The target is an HTH hxlR-type domain-containing protein from Pseudomonadota.

Target sequence: MDINLLVKLTARAWSLPILAHLNRGVPGRQAPLLAATGAGRTAFAASLAHLAQLGLLERNPGHGHPLRPEFRLTATGQEAAAMAARLIGTVSGTAQDALLRRSWTVPILALTGQPRRFSAIRSDLSPITDRALSVSLKQLEDHDWLRRDLDLSQRVPFPIYSAANLGAELNRAIGLEGG

Starting nanobody, numbered sequentially along the chain: QVQLQESGGGLVQAGGSLRLSCAASGSNIKHLDVGWYRQAPGKEREFVAGIIANVFINYADSVKGRFTISRDNAKNTVYLQMNSLKPEDTAVYYCAVDILDPSSDSYGDSDEGLYWGQGTQVTVSS

Co-folded model of the target and the binder:
């Protein structure tokens, strides 16, 4: 999975929880997945449709009721679901699991396995805005998932960011190639 | 409680067209799975078309290419455009919605838990 797919995947709040529950064997129907995720119906429907549009989820033909169709993971969807299950498992039992559902948390952690400055992170996460990146970096720093240091190698020092603590574990669980 | 009212049925010549409407009240169809069913004399009620999760559209094989389901969320209304009508399309047409109860495991293949309109008669003469 590359960073571009990961950014698209996390553009909806419930994409990762839906994938994680499917990986764990929850039936691929709306009612069981709503119950398992606890999502609101509008956000759930948006995330479900988004997974189908990304080619991660498809109708399971010949299964389910006409108004309650069964869905299944595609081959690419199975890989994404395994990653989602690893991410959810990493934060399981913490008070901080909701941070994982923020749209930029996972993409930022994917890119910060090595120290990165703001402009490098922004460049790889187009179309993120400076404000969205600043807010997201601060949230991750405040939860100790990201560490901010100063790079003194140039005349004007600048901040660098790297995944730390649970954020470092999450970075490893993502397993992003080329990141 | 959601209530559904169909309209637009009538008598039409074979090869003709009709558009059915289903006006909903008591709930926003934007959040519901919606569909059309029909029941011909002496037959069981059968599925015709549905819109699930706002984007997944299903048709019965017997109507594919001839019927189009759509909706207008601002009017809280579901439509069934029926083209190239045949005498075997003669039936009472029902609007149906699923309110998607998250406490339900599943109703499997049964129609349990669906909400239905009163139906509108469509008669296609040869």
């Amino acid at each position: 999975m590359d960073i571009n797919l990961l950014v698209k995947l996390t553009a909806r709040a419930w994409s990762l929880p839906i994938l994680a529950h499917l990986n764990r064997g929850v039936p691929g129907r709306q009612a069981p997945l709503l119950a398992a995720t606890g999502a609101g119906r509008t956000a759930f429907a948006a995330s479900l449709a988004h997974l189908a549009q990304l080619g991660l989820l498809e109708r399971n033909p010949g299964h389910g009721h006409p108004l309650r169709p069964e869905f299944r993971l595609t081959a690419t969807g199975q890989e994404a679901a395994a990653m989602a299950a690893r991410l959810i498992g990493t934060v399981s039992g913490t008070a901080q699991d909701a941070l994982l559902r923020r749209s930029w948390t996972v993409p930022i952690l994917a890119l910060t396995g090595q120290p990165r400055r703001f402009s490098a992170i922004r460049s790889d996460l187009s179309p993120i805005t400076d404000r969205a990146l600043s807010v997201s970096l601060k949230q991750l720093e405040d939860h100790d998932w990201l560490r901010r240091d100063l790079d003194l190698s140039q005349r004007v020092p600048f901040p660098i960011y790297s995944a730390a603590n649970l954020g470092a574990e999450l970075n490893r669980a993502i397993g992003l190639e080329g990141g | 409680q959601v209530q559904l009212q169909e309209s637009g049925g009538g008598l039409v010549q074979a090869g003709g067209s009709l558009r059915l409407s289903c006006a909903a009240s008591g709930s926003n169809i934007k959040h519901l799975d919606v569909g059309w069913y029909r029941q011909a004399p002496g037959k069981e009620r059968e599925f015709v078309a549905g819109i699930i999760a706002n984007v997944f559209i299903n048709y019965a094989d017997s109507v594919k290419g001839r019927f189009t389901i759509s909706r207008d969320n601002a009017k809280n209304t579901v439509y069934l455009q029926m083209n190239s009508l045949k005498p075997e399309d003669t039936a009472v047409y029902y609007c149906a919605v699923d309110i998607l109860d998250p406490s339900s495991d599943s109703y499997g293949d049964s129609d349990e838990g669906l909400y239905w309109g009163q139906g509108t008669q469509v008669t296609v003469s040869s």

All structures and binding effects here are computed, not measured, and may be mistaken.

## Position 35

What does G35L do in the binder's CDR1? Gly35 only grazes the target's Leu67.

Result: Predicted binding is sharply reduced, and the model cannot place the binder with confidence. There is probably too little room for leucine here. The starting design remains the current lead.

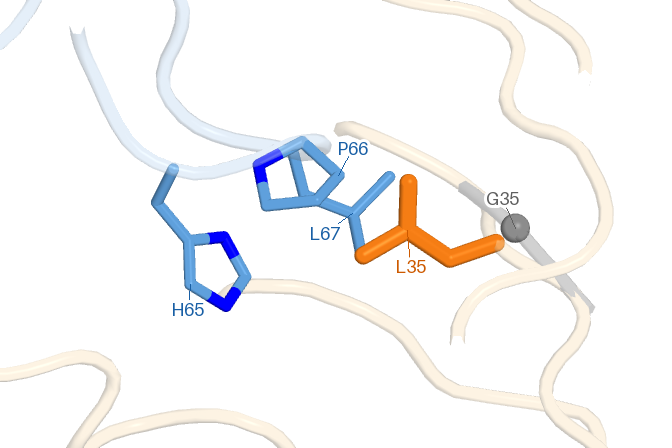
G35L laid onto the earlier pose near target His65, Pro66 and Leu67, with the old side chain gray, the new one orange and target residues blue. These views use one predicted model apiece and draw its polar contacts as dashes; the text follows the consensus of the predictions, so the two can differ.

## Positions 53 and 102

How do A53I and P102I fare together? In CDR2, Ala53 brushes the target's Gln30, Leu48 and Ala49, while Pro102 in CDR3 rests against target Leu34.

Result: Predicted binding is improved, and both changes carry forward. Ile53 nestles against the target's Gln30, Leu48 and Phe71, and Ile102 covers Ala31, Leu34 and Ala35. Binder Phe47 gains contact with target Leu67, though binder His31 loses its hydrogen bond to Thr42. Fuller coverage of mostly nonpolar surface probably helps, but neither change can be credited alone.

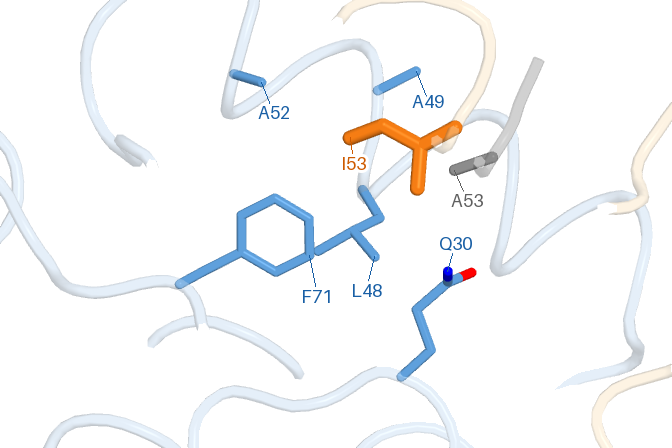
A53I with target Gln30, Leu48, Ala49, Ala52 and Phe71.

## Positions 31 and 33

What happens with H31T and D33H in CDR1? His31 lies against the target's Thr42, and Asp33 hydrogen-bonds to target Gln30.

Result: Predicted binding is essentially unchanged, so the current lead stays. Thr31 hardly reaches Thr42, while His33 keeps the hydrogen bond and leans on Gln30 and Leu67. Binder Asp98 also bonds to Gln30, but binder Leu100 slips off the target's Ala31 and Leu34. Gains and losses may cancel.

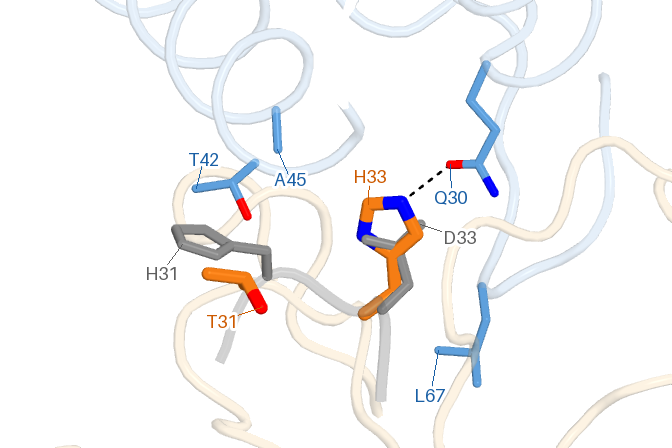
D33H and H31T with target Gln30, Thr42, Ala45 and Leu67.

## Aspartate at 114

What is the effect of L114D? The binder's Leu114, in CDR3, sits against the target's Leu67 and Arg68.

Result: The variant ranks far worse and is dropped, with no reliable placement on the target. Aspartate might in principle pair with Arg68, but losing a nonpolar partner for Leu67 appears to matter more.

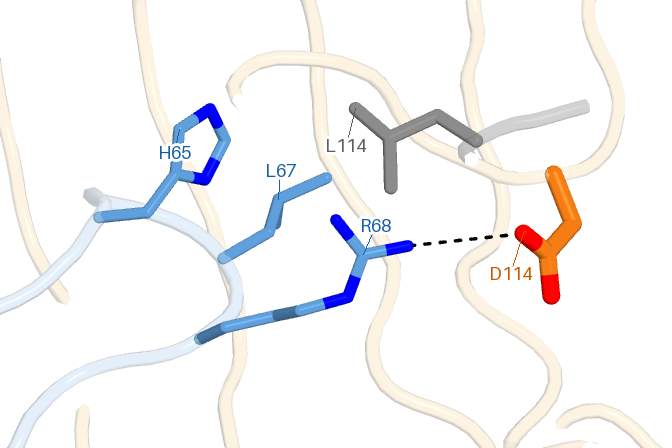
L114D with target His65, Leu67 and Arg68.

## Positions 50 and 109

How does the binder respond to G50L with D109L? Gly50 in CDR2 just skims the target's Leu67. Asp109 in CDR3 forms a salt bridge with target Arg29 and touches Gly64.

Result: This pair scores far below the current lead, leaving the binding geometry uncertain. Leu50 may crowd Leu67, and Leu109 cannot make the salt bridge. Either or both could be responsible, and neither is kept.

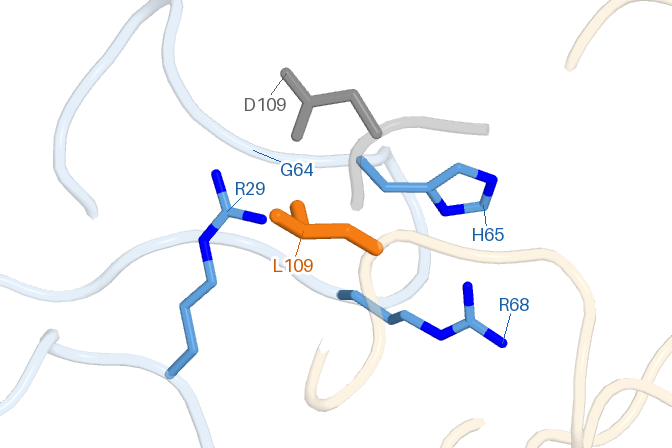
D109L laid onto the earlier pose, with target Arg29, Gly64, His65 and Arg68.

## Positions 99 and 100

What do I99E and L100E do in CDR3? Both original residues hydrogen-bond through their backbones to the target's Arg41, and Leu100 also contacts target Gln30, Ala31 and Leu34.

Result: The variant is a poorer predicted binder and is set aside. Neither glutamate holds a lasting contact with the target. Binder His31 also leaves Thr42 and Asp98 loses its packing against Arg68, although Ile53 picks up Ala49. Charged side chains likely suit the Ala31 and Leu34 surface poorly, and even backbone bonds can vanish if a loop shifts.

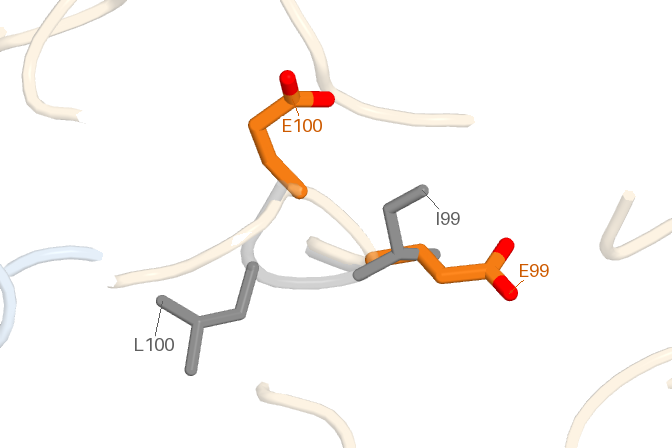
L100E and I99E, with the old binder laid onto the new pose and no target residue close enough to draw.

## Positions 96 and 109

Where does combining A96W and D109N lead? At the base of CDR3, Ala96 makes glancing contact with the target's Leu67, while Asp109 pairs with target Arg29 and touches Gly64.

Result: Predicted binding is greatly reduced, no dependable complex emerges, and the current lead stands. Tryptophan may be too bulky beside Leu67, and asparagine lacks the charge for a salt bridge. This variant cannot separate those explanations.

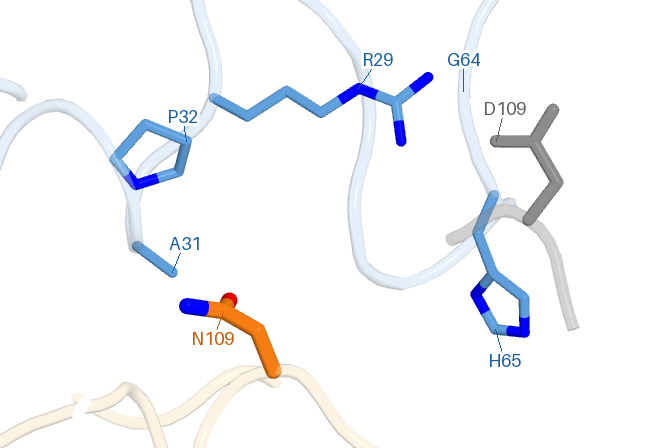
D109N laid onto the earlier pose, with target Arg29, Ala31, Pro32, Gly64 and His65.

## Arginine at 114

How does L114R compare? It puts a long, positive side chain where the binder's leucine meets target Leu67 and Arg68.

Result: It ranks far worse, without a trustworthy docked arrangement, and is discarded. Repulsion from Arg68 could contribute, but since aspartate also fares badly, losing leucine's nonpolar contact is the simpler inference.

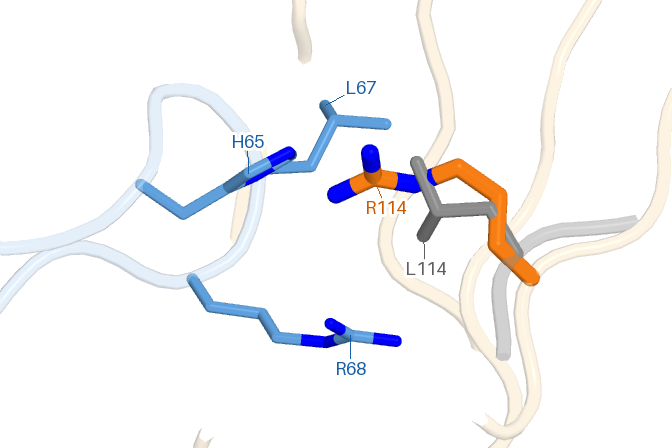
L114R laid onto the earlier pose, with target His65, Leu67 and Arg68.

## Position 58

What does N58D bring to CDR2? Asn58 lies along the target's Arg59 and hydrogen-bonds to it.

Result: The variant scores above the current lead and takes its place. Asp58 forms a salt bridge with Arg59, adding charge attraction with almost the same shape. That seems to outweigh losing binder Phe47's contact with target Leu67 and binder Ser110's backbone hydrogen bond to His65.

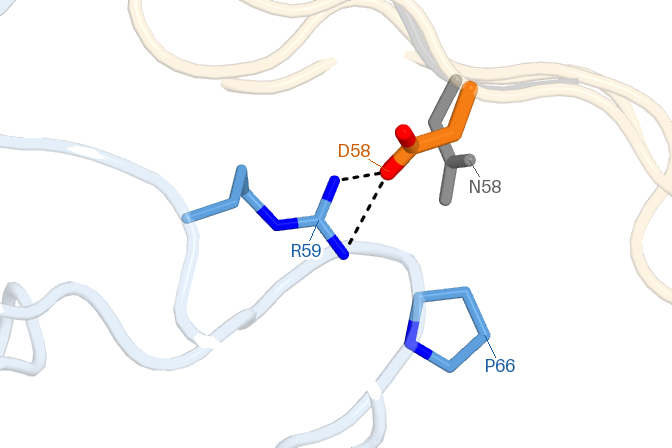
N58D with target Arg59 and Pro66.

## Position 56

What follows from F56E, also in CDR2? The ring of Phe56 rests against the target's Ala52, Arg59 and Phe71.

Result: Predicted binding is reduced, so Phe56 stays. Glu56 makes a salt bridge with Arg59 but gives up Ala52 and Phe71. Binder Val55 also loses Ala52 and Asp109 loses its bridge to Arg29, while Asp33 gains contact with Leu67. With Asp58 already serving Arg59, another acid probably cannot repay the lost aromatic packing.

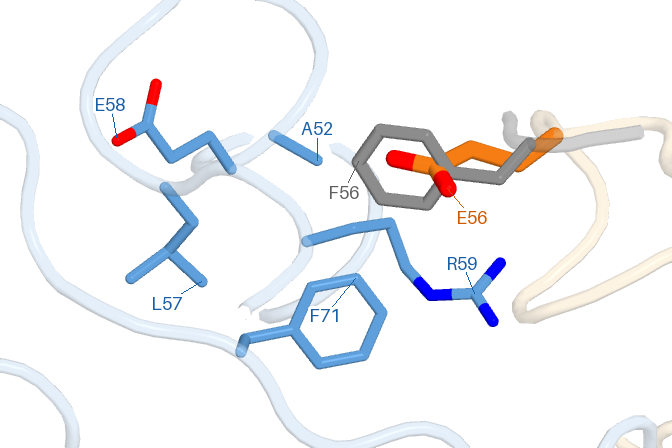
F56E with target Ala52, Glu58, Arg59 and Phe71.

## Lysine at 33

What does reversing a charge with D33K do? The binder's Asp33 hydrogen-bonds to the target's Gln30.

Result: This is a much poorer predicted binder, and the change is not kept. Lys33 touches Leu67 but no longer bonds to Gln30. Binder Tyr37 loses Leu67 and Leu100 loses Ala31 and Leu34, despite new contacts from Ile53 to Ala49 and Asp105 to Ala31. The long side chain likely fits poorly and unsettles the surrounding packing.

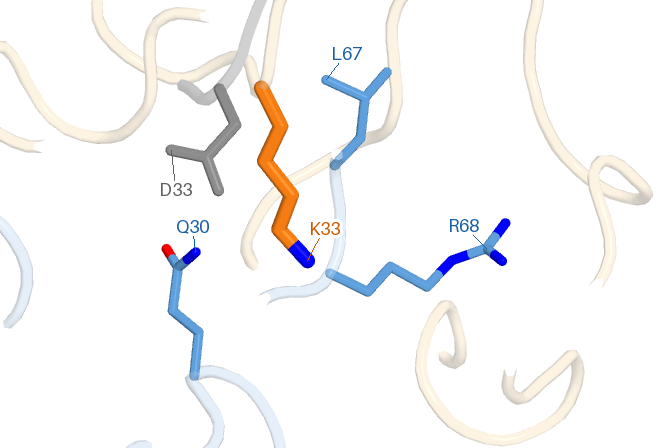
D33K with target Gln30, Leu67 and Arg68.

## Glutamine at 114

How does L114Q, a polar but uncharged change, fare? In the current lead, Leu114 sits against the target's Leu67.

Result: The variant scores far below the current lead, which keeps its leucine. Gln114 loses Leu67 and only brushes Arg68, and binder Asp111 loses its hydrogen bond to target His65. Acidic, basic and neutral polar replacements all rank far worse, suggesting that this position needs a hydrophobic side chain.

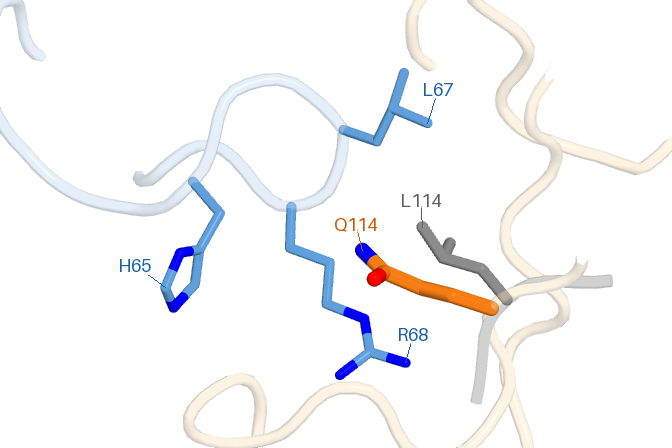
L114Q with target His65, Leu67 and Arg68.

## Position 52

What comes of I52W in CDR2? Ile52 contacts Leu67 and Pro69 in a target loop.

Result: The variant ranks worse, and isoleucine is retained. Trp52 keeps those contacts and adds Pro66, so the contacts alone do not explain the decline. The large ring may be an awkward fit.

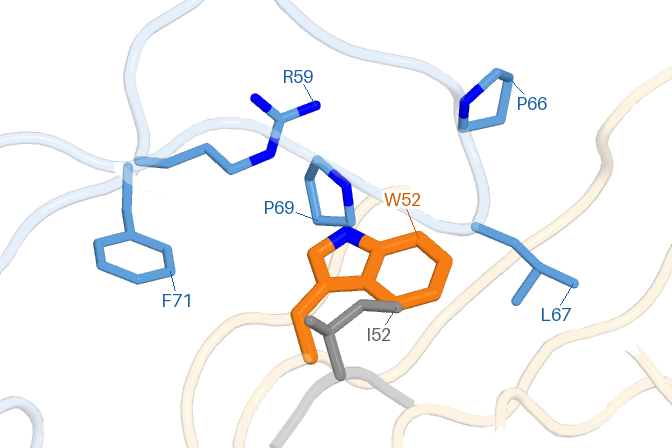
I52W with target Arg59, Pro66, Leu67, Pro69 and Phe71.

## Asparagine at 33

What happens when D33N removes a charge? The binder's Asp33 accepts a hydrogen bond from the target's Gln30.

Result: The variant is a better predicted binder and becomes the current lead. Asn33 keeps the Gln30 bond, settles against Leu67 and hydrogen-bonds to its backbone. Unlike a carboxylate, an amide can donate as well as accept hydrogen bonds, which probably lets it link both target residues.

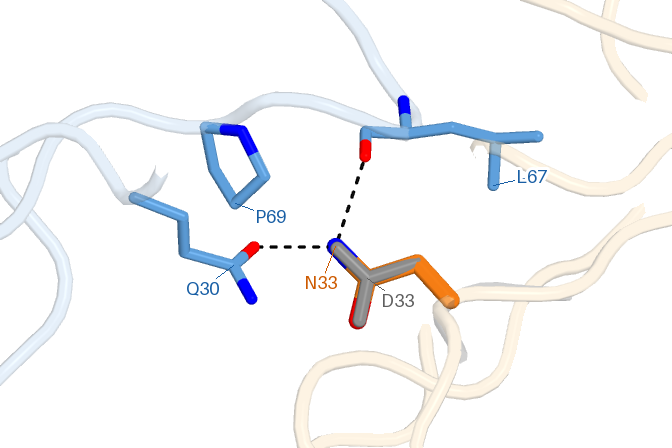
D33N with target Gln30, Leu67 and Pro69.

## Glutamate at 33

What is the effect of N33E? The binder's Asn33 bonds to target Gln30 and the Leu67 backbone, and also lies against Leu67.

Result: Predicted binding is strongly reduced, so Asn33 stays. Glu33 still bonds to Gln30 and touches Leu67, but the backbone bond is gone. Binder His31 loses the target's Thr42 and Ala45, while Phe56 gains Glu58. As with lysine, a long, charged side chain seems to fit badly here.

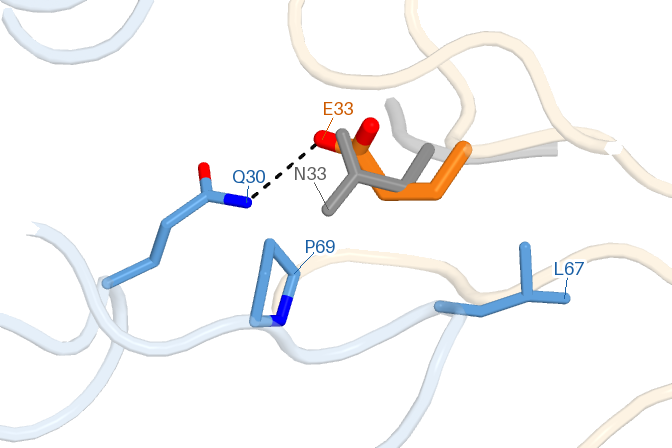
N33E with target Gln30, Leu67 and Pro69.

## What this target wants

The best design combines D33N, A53I, N58D and P102I. It ranks far better than the start, and its interface is predicted with confidence.

Final sequence: QVQLQESGGGLVQAGGSLRLSCAASGSNIKHLNVGWYRQAPGKEREFVAGIIINVFIDYADSVKGRFTISRDNAKNTVYLQMNSLKPEDTAVYYCAVDILDISSDSYGDSDEGLYWGQGTQVTVSS

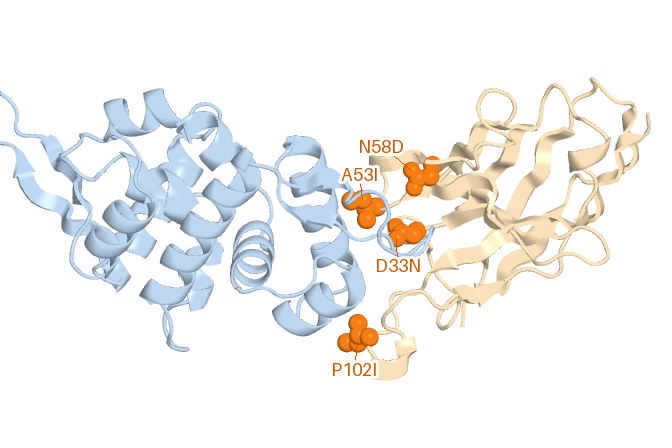
The final complex, with the target pale blue, the binder pale orange and side chains that differ from the start as orange spheres.

The predictions favor a close nonpolar fit around the target's Leu67, supplied by binder Tyr37, Ile52 and Leu114. On the target's helices and nearby Phe71, they favor hydrophobic side chains: Ile53, Phe56, Leu100 and Ile102, although the two isoleucines are only tested together.

Among polar contacts, they favor a short, neutral amide at binder position 33 for target Gln30 and the Leu67 backbone, and aspartate at 58 for Arg59. Binder Asp98 and Asp109 pair with target Arg68 and Arg29, and the CDR3 backbone bonds to Arg41 and Arg68, though no variant isolates their worth.

The predictions argue against polar residues at binder position 114, long charged ones at 33, and glutamate at 56 or jointly at 99 and 100. They also argue against extra bulk near target Leu67, as seen at binder positions 35 and 52 and, less certainly, at 50 and 96.